# Residue replacements in a minibinder against a Xanthomonas HocA family protein

The target is an immunity 26/phosphotriesterase HocA family protein from Xanthomonas.

Target sequence: MKGVNYKEGSVFSIPLEKNCFSVGVVARVAPQGGVLLAYFFGELYRSLPSLMDVENLKASDASKCWLIGDLALLNCDWPILGGVKEWERVHWPVPVFVREEVISHRTWLVYLSDSNPAAVEREVLVKEKPIDMGNWSVLGYGFVQLKLKKLFCEKFSAQS

Starting binder sequence: MKFIVDKETFEKIKEFLKEKGELHLLSYSFLDTENGIIQISILEDYDELSEEIAKKFGLEPVR

The predicted pose of the binder on its target:
Amino acid sequence: MKGVNYKEGSVFSIPLEKNCFSVGVVARVAPQGGVLLAYFFGELYRSLPSLMDVENLKASDASKCWLIGDLALLNCDWPILGGVKEWERVHWPVPVFVREEVISHRTWLVYLSDSNPAAVEREVLVKEKPIDMGNWSVLGYGFVQLKLKKLFCEKFSAQS
Amino acid sequence: MKFIVDKETFEKIKEFLKEKGELHLLSYSFLDTENGIIQISILEDYDELSEEIAKKFGLEPVR
Repeated sequence: MKGVNYKEGSVFSIPLEKNCFSVGVVARVAPQGGVLLAYFFGELYRSLPSLMDVENLKASDASKCWLIGDLALLNCDWPILGGVKEWERVHWPVPVFVREEVISHRTWLVYLSDSNPAAVEREVLVKEKPIDMGNWSVLGYGFVQLKLKKLFCEKFSAQS
Repeated sequence: MKFIVDKETFEKIKEFLKEKGELHLLSYSFLDTENGIIQISILEDYDELSEEIAKKFGLEPVR
């Protein structure tokens, strides 16, 4: 029986390119379907960081918080370093996401379940799309890595 | 490349990509939860895969 190697509070490393690693934290785990909410940090490391380097990360240190698939964790492409010290969900909030209707173009704020990032708890209609809120989307890890490279490894992204 | 699909087609596309070992190249957004409308995106630089999906599932790309 295959078990998953991650849980809420798991700290993992993301190899972005040679001698360039970033870090993420699993904040919520869907009970089915392999969907996670994860926080991603902008500090980069030249080698795989140790747990001691990253165990005191806080949500306020993060650059992005995204819904993602779990394949890179399951495949060990993103090695798990350990867990955040003194993990508590309340310190790692689920962000509000945005969706836009196809036909009406109405914009909704999407509030997800605190225990299931794949489940919508409620939606609220708004007059205008908020500038700072992310779209309600689930990213495959190829997208995550490309986005992180563009955000943090600007020289490399510009040359590609 | 992006496509707008219903839930049934979305699940078929996920299975297709899973069988090819390429599911990591997919992202998706929920456009309409009541009617099950989903926008999918295939990672840039994978135009051949995007074209294969478009042909196999009879899809037209969106911008």

Every structure here, and every gain, loss or lack of change, is computed rather than measured.

## Leu31Thr

What happens when Leu31Thr puts a smaller, more polar side chain on the binder's second strand?

Result: Predicted binding is about the same, and the parent sequence stands. Threonine still touches the target's Val102, but its backbone loses leucine's hydrogen bond to Arg99. New contacts from binder Ile4 to target Val102 and binder Ser29 to target Ser137 may compensate.

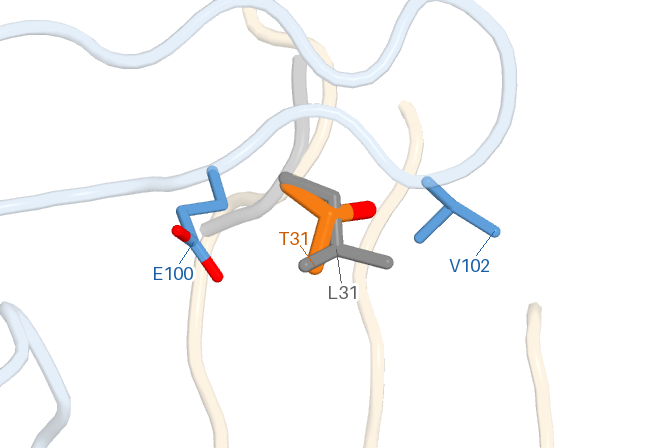
Leu31Thr, with the old side chain in gray, the new one in orange, and target Glu100 and Val102 in blue. Here and below, any dashes link polar atoms that lie close in one sampled model; the discussion ignores those that don't recur across predictions.

## Leu31Gly

And if Leu31Gly removes that side chain altogether?

Result: Affinity is expected to hold roughly steady, and leucine stays. Glycine gives up the contact with target Val102 but keeps the backbone hydrogen bond to Arg99, while binder Ser29 again meets target Ser137. The leucine side chain seems to contribute little.

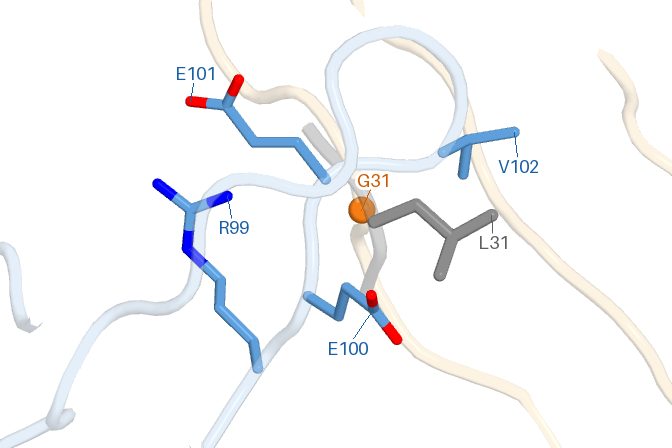
Leu31Gly beside target Arg99, Glu100, Glu101 and Val102.

## Tyr28Leu

How does the same strand respond when Tyr28Leu trades an aromatic ring for a branched hydrocarbon?

Result: The replacement is predicted to diminish binding greatly. Leucine keeps tyrosine's contact and backbone pairing with target Val138 and also reaches Trp136. However, binder Phe30 leaves Trp136 for target Arg99, Glu101 and Val102, and binder Leu31 loses its hold on Arg99 and Val102. Tyrosine may therefore help keep the rest of the strand seated.

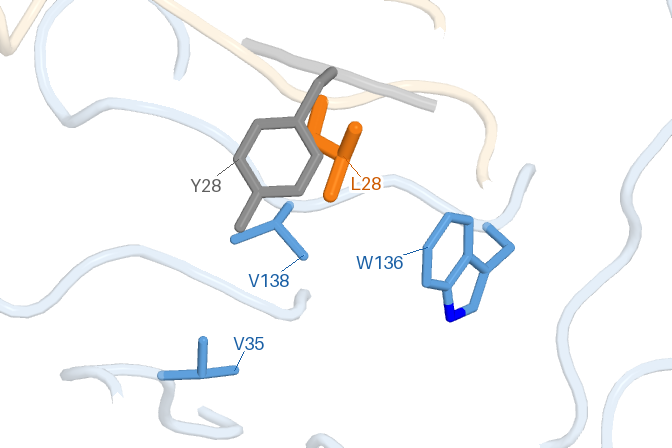
Tyr28Leu with target Val35, Trp136 and Val138.

## Leu43His

What does Leu43His do in the loop after the binder's third strand?

Result: It is expected to reduce affinity sharply. Leucine lies against Gly142, Phe143 and Leu146, a nonpolar patch on a target helix. Polar histidine plausibly suits that patch poorly, though this design cannot be placed reliably on the target, so its contacts are unknown.

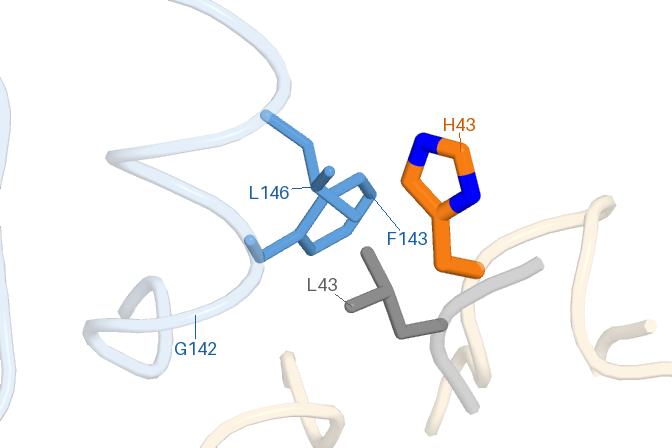
Leu43His and target Gly142, Phe143 and Leu146.

## Leu25Trp

Suppose Leu25Trp enlarges a loop residue just before the binder's second strand. Which way does the prediction move?

Result: This design is predicted to diminish binding by a wide margin. Leucine only grazes target Phe143, whereas tryptophan rests on Gly142 and Leu146. Meanwhile, binder Ser41, Leu43 and Glu44 lose their contacts with target Phe143, Gly142 and Leu146, respectively. The large ring appears to win its place by displacing its neighbors.

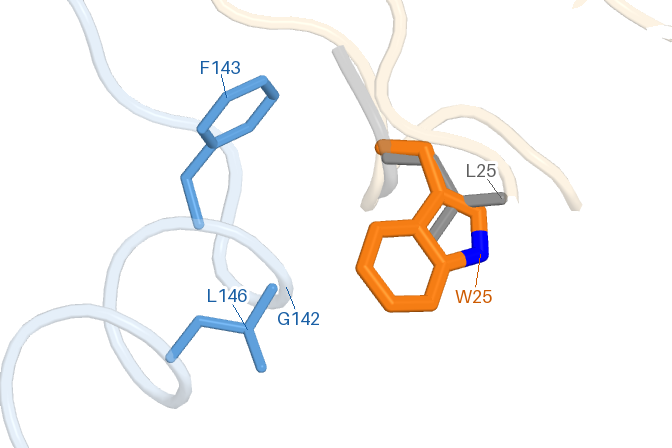
Leu25Trp near target Gly142, Phe143 and Leu146.

## Ile42Arg

What follows when Ile42Arg brings a positive charge into the binder's third strand?

Result: Arginine is expected to reduce affinity severely. Isoleucine makes only glancing contact with target Phe143, and the new design has no trustworthy bound arrangement, so contacts do not explain the loss. Isoleucine favors strands and may be supporting the binder's own fold.

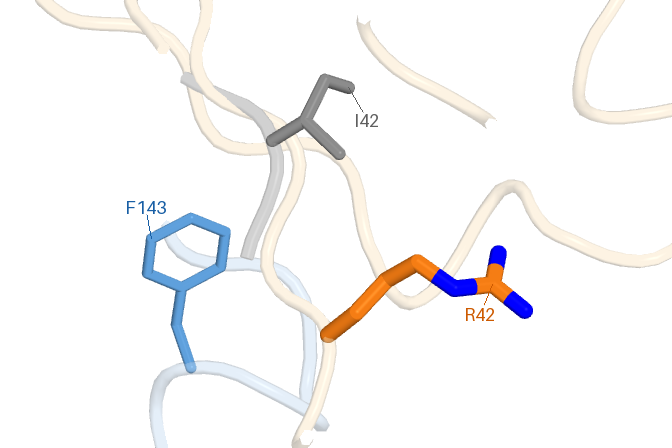
Ile42Arg laid onto the parent sequence's pose, with target Phe143.

## Leu26Tyr

Back on the binder's second strand, how does Leu26Tyr fare?

Result: It is predicted to diminish binding. The backbone hydrogen bond to target Gly140 survives, but the nearby one between binder His24 and target Tyr141 disappears. A new hydrogen bond from binder Thr33 to target Glu123 apparently does not compensate. The bulkier, more polar tyrosine may unsettle this end of the strand.

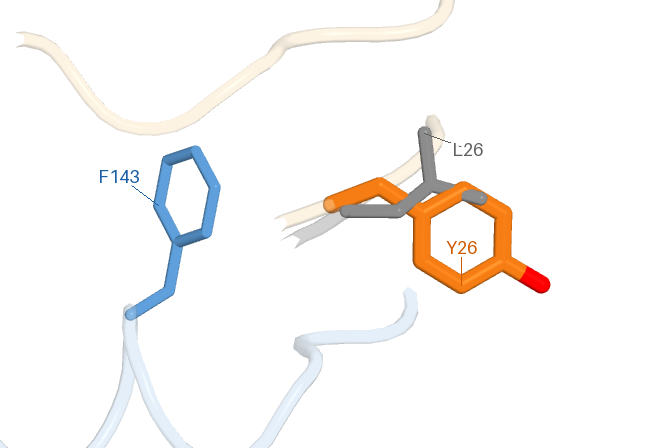
Leu26Tyr alongside target Phe143.

## Ser27Ala

One position along, Ser27Ala removes a hydroxyl group. What is the effect?

Result: The replacement is predicted to boost binding, and this design becomes the parent sequence. Like serine, alanine sits against target Leu139 and Phe143. Both are hydrophobic, so the likely benefit is that a polar hydroxyl no longer has to shed water to lie there. Binder Ile4 also gains contact with target Val102, although that occurs with Leu31Thr without a net benefit.

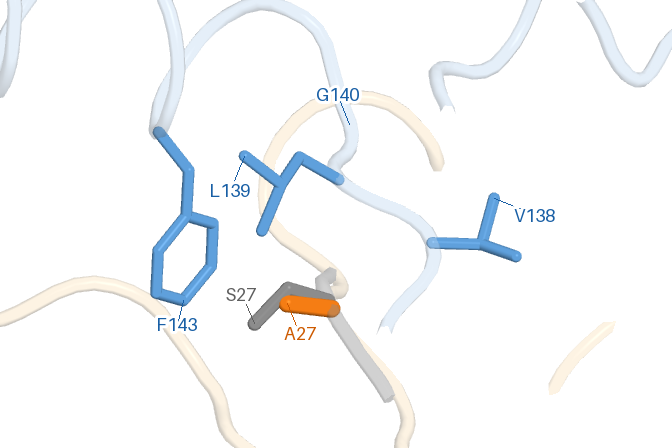
Ser27Ala with target Val138, Leu139, Gly140 and Phe143.

## Ser41Ala

What does the same exchange, Ser41Ala, do on the binder's third strand?

Result: Predicted affinity is essentially unchanged, so serine remains. Either residue touches target Phe143, and binder Phe30 gains a backbone hydrogen bond with target Trp136. The contacts do not reveal why losing a hydroxyl matters less here.

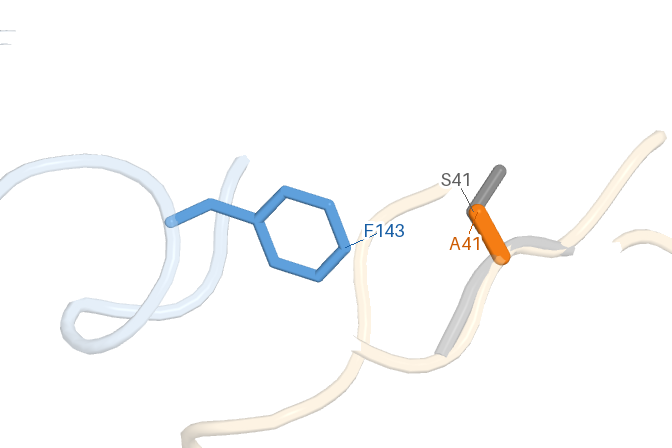
Ser41Ala next to target Phe143.

## Leu26Gln

What if Leu26Gln places a flexible amide on the binder's second strand?

Result: Glutamine is expected to reduce affinity greatly. The backbone still pairs with target Gly140, but binder Glu44 loses contact with target Leu146. That modest change hardly explains so large a drop. Leucine's hydrophobic side chain may instead help organize the binder beneath the interface.

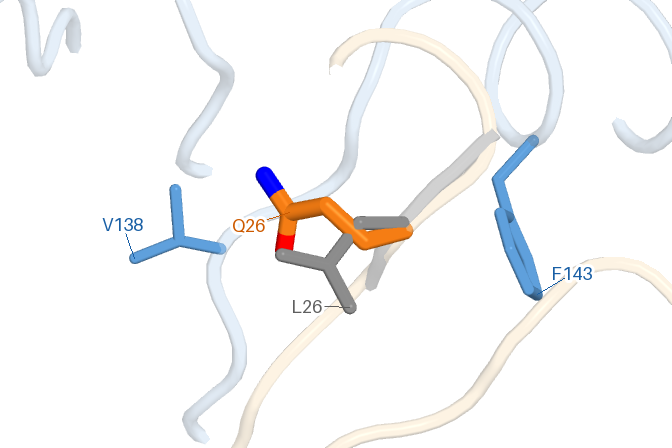
Leu26Gln with target Val138 and Phe143.

## Leu23Asn

How does a binder loop take Leu23Asn, which changes polarity more than size?

Result: The replacement is predicted to diminish binding. Leucine nestles against Leu71 on a target helix, while asparagine merely brushes Leu71 and Gly140. Losing a hydrophobic contact between leucines is the simplest explanation.

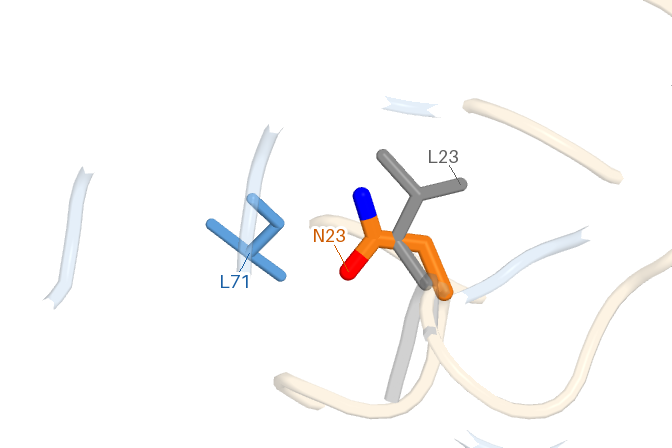
Leu23Asn beside target Leu71.

## Leu31Tyr

Returning to position 31 on the binder's second strand, what comes of the larger ring in Leu31Tyr?

Result: This design is expected to reduce affinity. Tyrosine keeps the backbone hydrogen bond to target Arg99 and the contact with Val102, and adds Glu101. But binder Ile4 loses target Val102, and binder Ser29 now touches target Ser137 without its former hydrogen bond. Since threonine and glycine are tolerated in the starting binder, added bulk seems to be the difficulty.

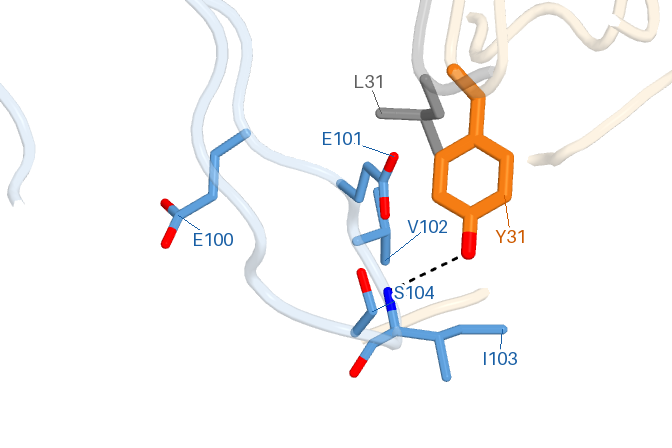
Leu31Tyr with target Glu100, Glu101, Val102, Ile103 and Ser104.

## Asp32Glu

Asp32Glu keeps the charge but lengthens a side chain at the end of the binder's second strand. What does one more carbon do?

Result: It is expected to enhance affinity, and it joins Ser27Ala in the parent sequence. Aspartate scarcely reaches target Arg99, whereas glutamate lies along target Glu101 and hydrogen bonds to the backbone of Val102. The extra length probably brings its carboxylate within range of that backbone. Binder Phe30 also pairs with the backbone of target Trp136, though the same bond brings no clear gain with Ser41Ala.

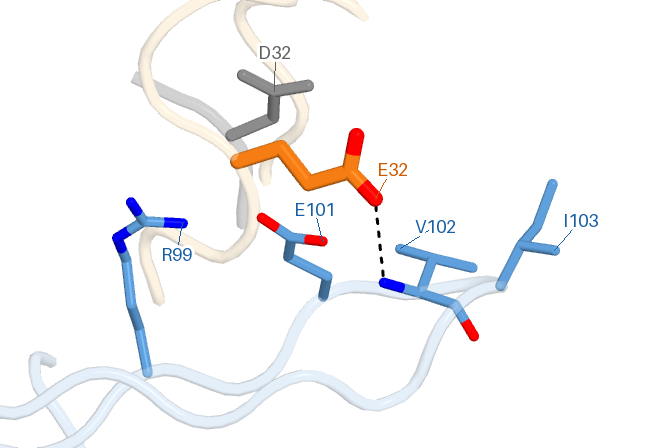
Asp32Glu with target Arg99, Glu101, Val102 and Ile103.

## Leu26Asp

What happens when Leu26Asp puts a short acidic residue at the other end of that strand?

Result: Aspartate is predicted to diminish binding steeply. Leucine's backbone pairs with target Gly140, but the new design's placement is too uncertain to say whether that bond survives. Together with tyrosine and glutamine, this suggests that the position needs a nonpolar side chain of about leucine's size.

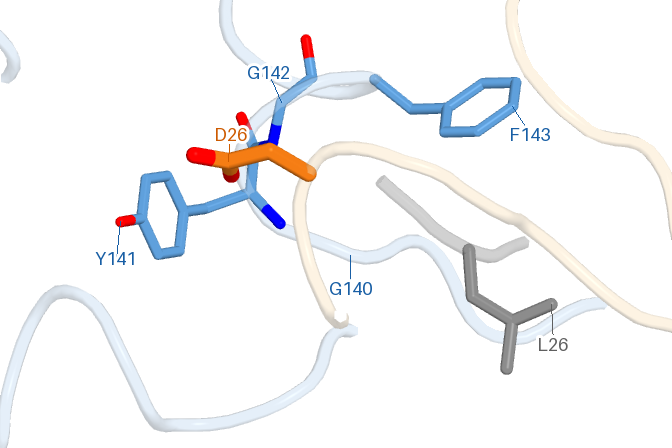
Leu26Asp and target Gly140, Tyr141, Gly142 and Phe143.

## Glu44Trp

In the loop after the binder's third strand, how does Glu44Trp, exchanging charge for aromatic surface, turn out?

Result: The exchange is expected to reduce affinity greatly. Tryptophan retains contact with target Leu146 but cannot form glutamate's salt bridge to Lys150. Farther away, binder Glu32 loses its hydrogen bond to the target's Val102 backbone. Both lost polar interactions may contribute.

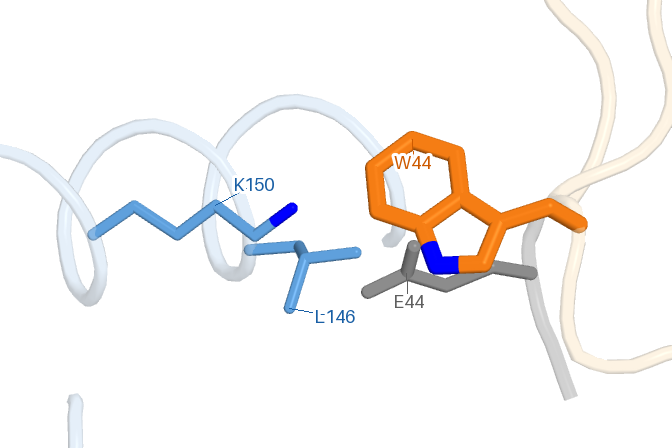
Glu44Trp beside target Leu146 and Lys150.

## Thr33Gln

Just beyond the binder's second strand, Thr33Gln lengthens a polar loop residue. What should we expect?

Result: The replacement is predicted to diminish binding sharply, and the parent sequence stands. Threonine rests against target Arg99 and Trp136, while glutamine turns to Val120 and hydrogen bonds to Glu123. Binder Ser29, Phe30 and Glu32 lose their hydrogen bonds to target Ser137, Trp136 and Val102, respectively. Reaching new partners seems to pull the strand out of position.

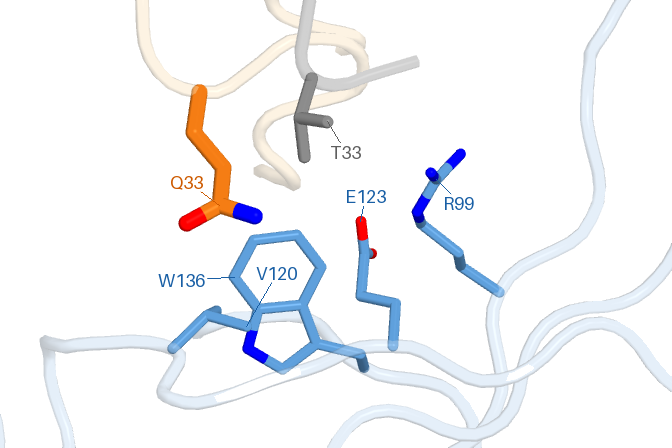
Thr33Gln with target Arg99, Val120, Glu123 and Trp136.

## Ser27Ala and Asp32Glu together

The best design overall carries Ser27Ala and Asp32Glu. Together they are predicted to boost binding greatly over the start, and the interface is modelled with confidence.

Final binder sequence: MKFIVDKETFEKIKEFLKEKGELHLLAYSFLETENGIIQISILEDYDELSEEIAKKFGLEPVR

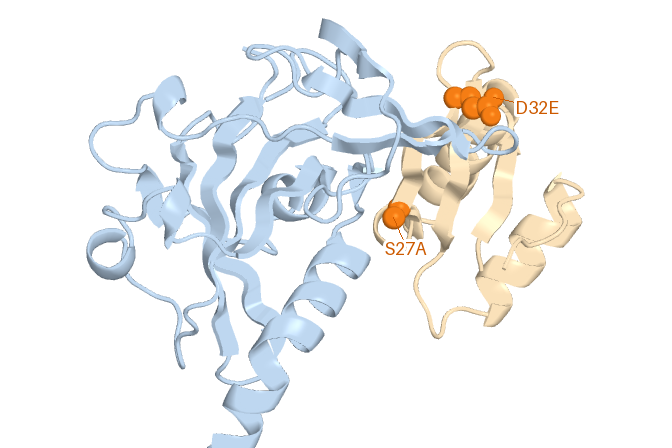
The whole final complex, with the target in pale blue, the binder in pale orange, and the changed side chains, Ala27 and Glu32, as orange spheres.

What, then, does this target want from a binder? The predictions favor an extended backbone pairing, with binder His24 meeting target Tyr141 and Gly142, and binder Leu26, Tyr28 and Phe30 meeting target Gly140, Val138 and Trp136. Along that binder strand, they prefer leucine at 26, a small nonpolar alanine at 27 against target Leu139 and Phe143, tyrosine at 28, and a glutamate at 32 long enough to reach the target's Val102 backbone.

Around the strand, they favor binder Leu23 against target Leu71, compact Thr33 against target Arg99 and Trp136, hydrophobic Leu43 against target Phe143 and Leu146, and acidic Glu44 opposite target Lys150. Binder position 31 tolerates smaller residues, and 41 accepts serine or alanine.

The predictions disfavor polar or charged replacements for the binder's hydrophobic residues at 23, 26, 42 and 43, even where the original hardly meets the target. They also disfavor extra bulk at binder positions 25, 31 and 33, where new contacts come at the expense of established ones.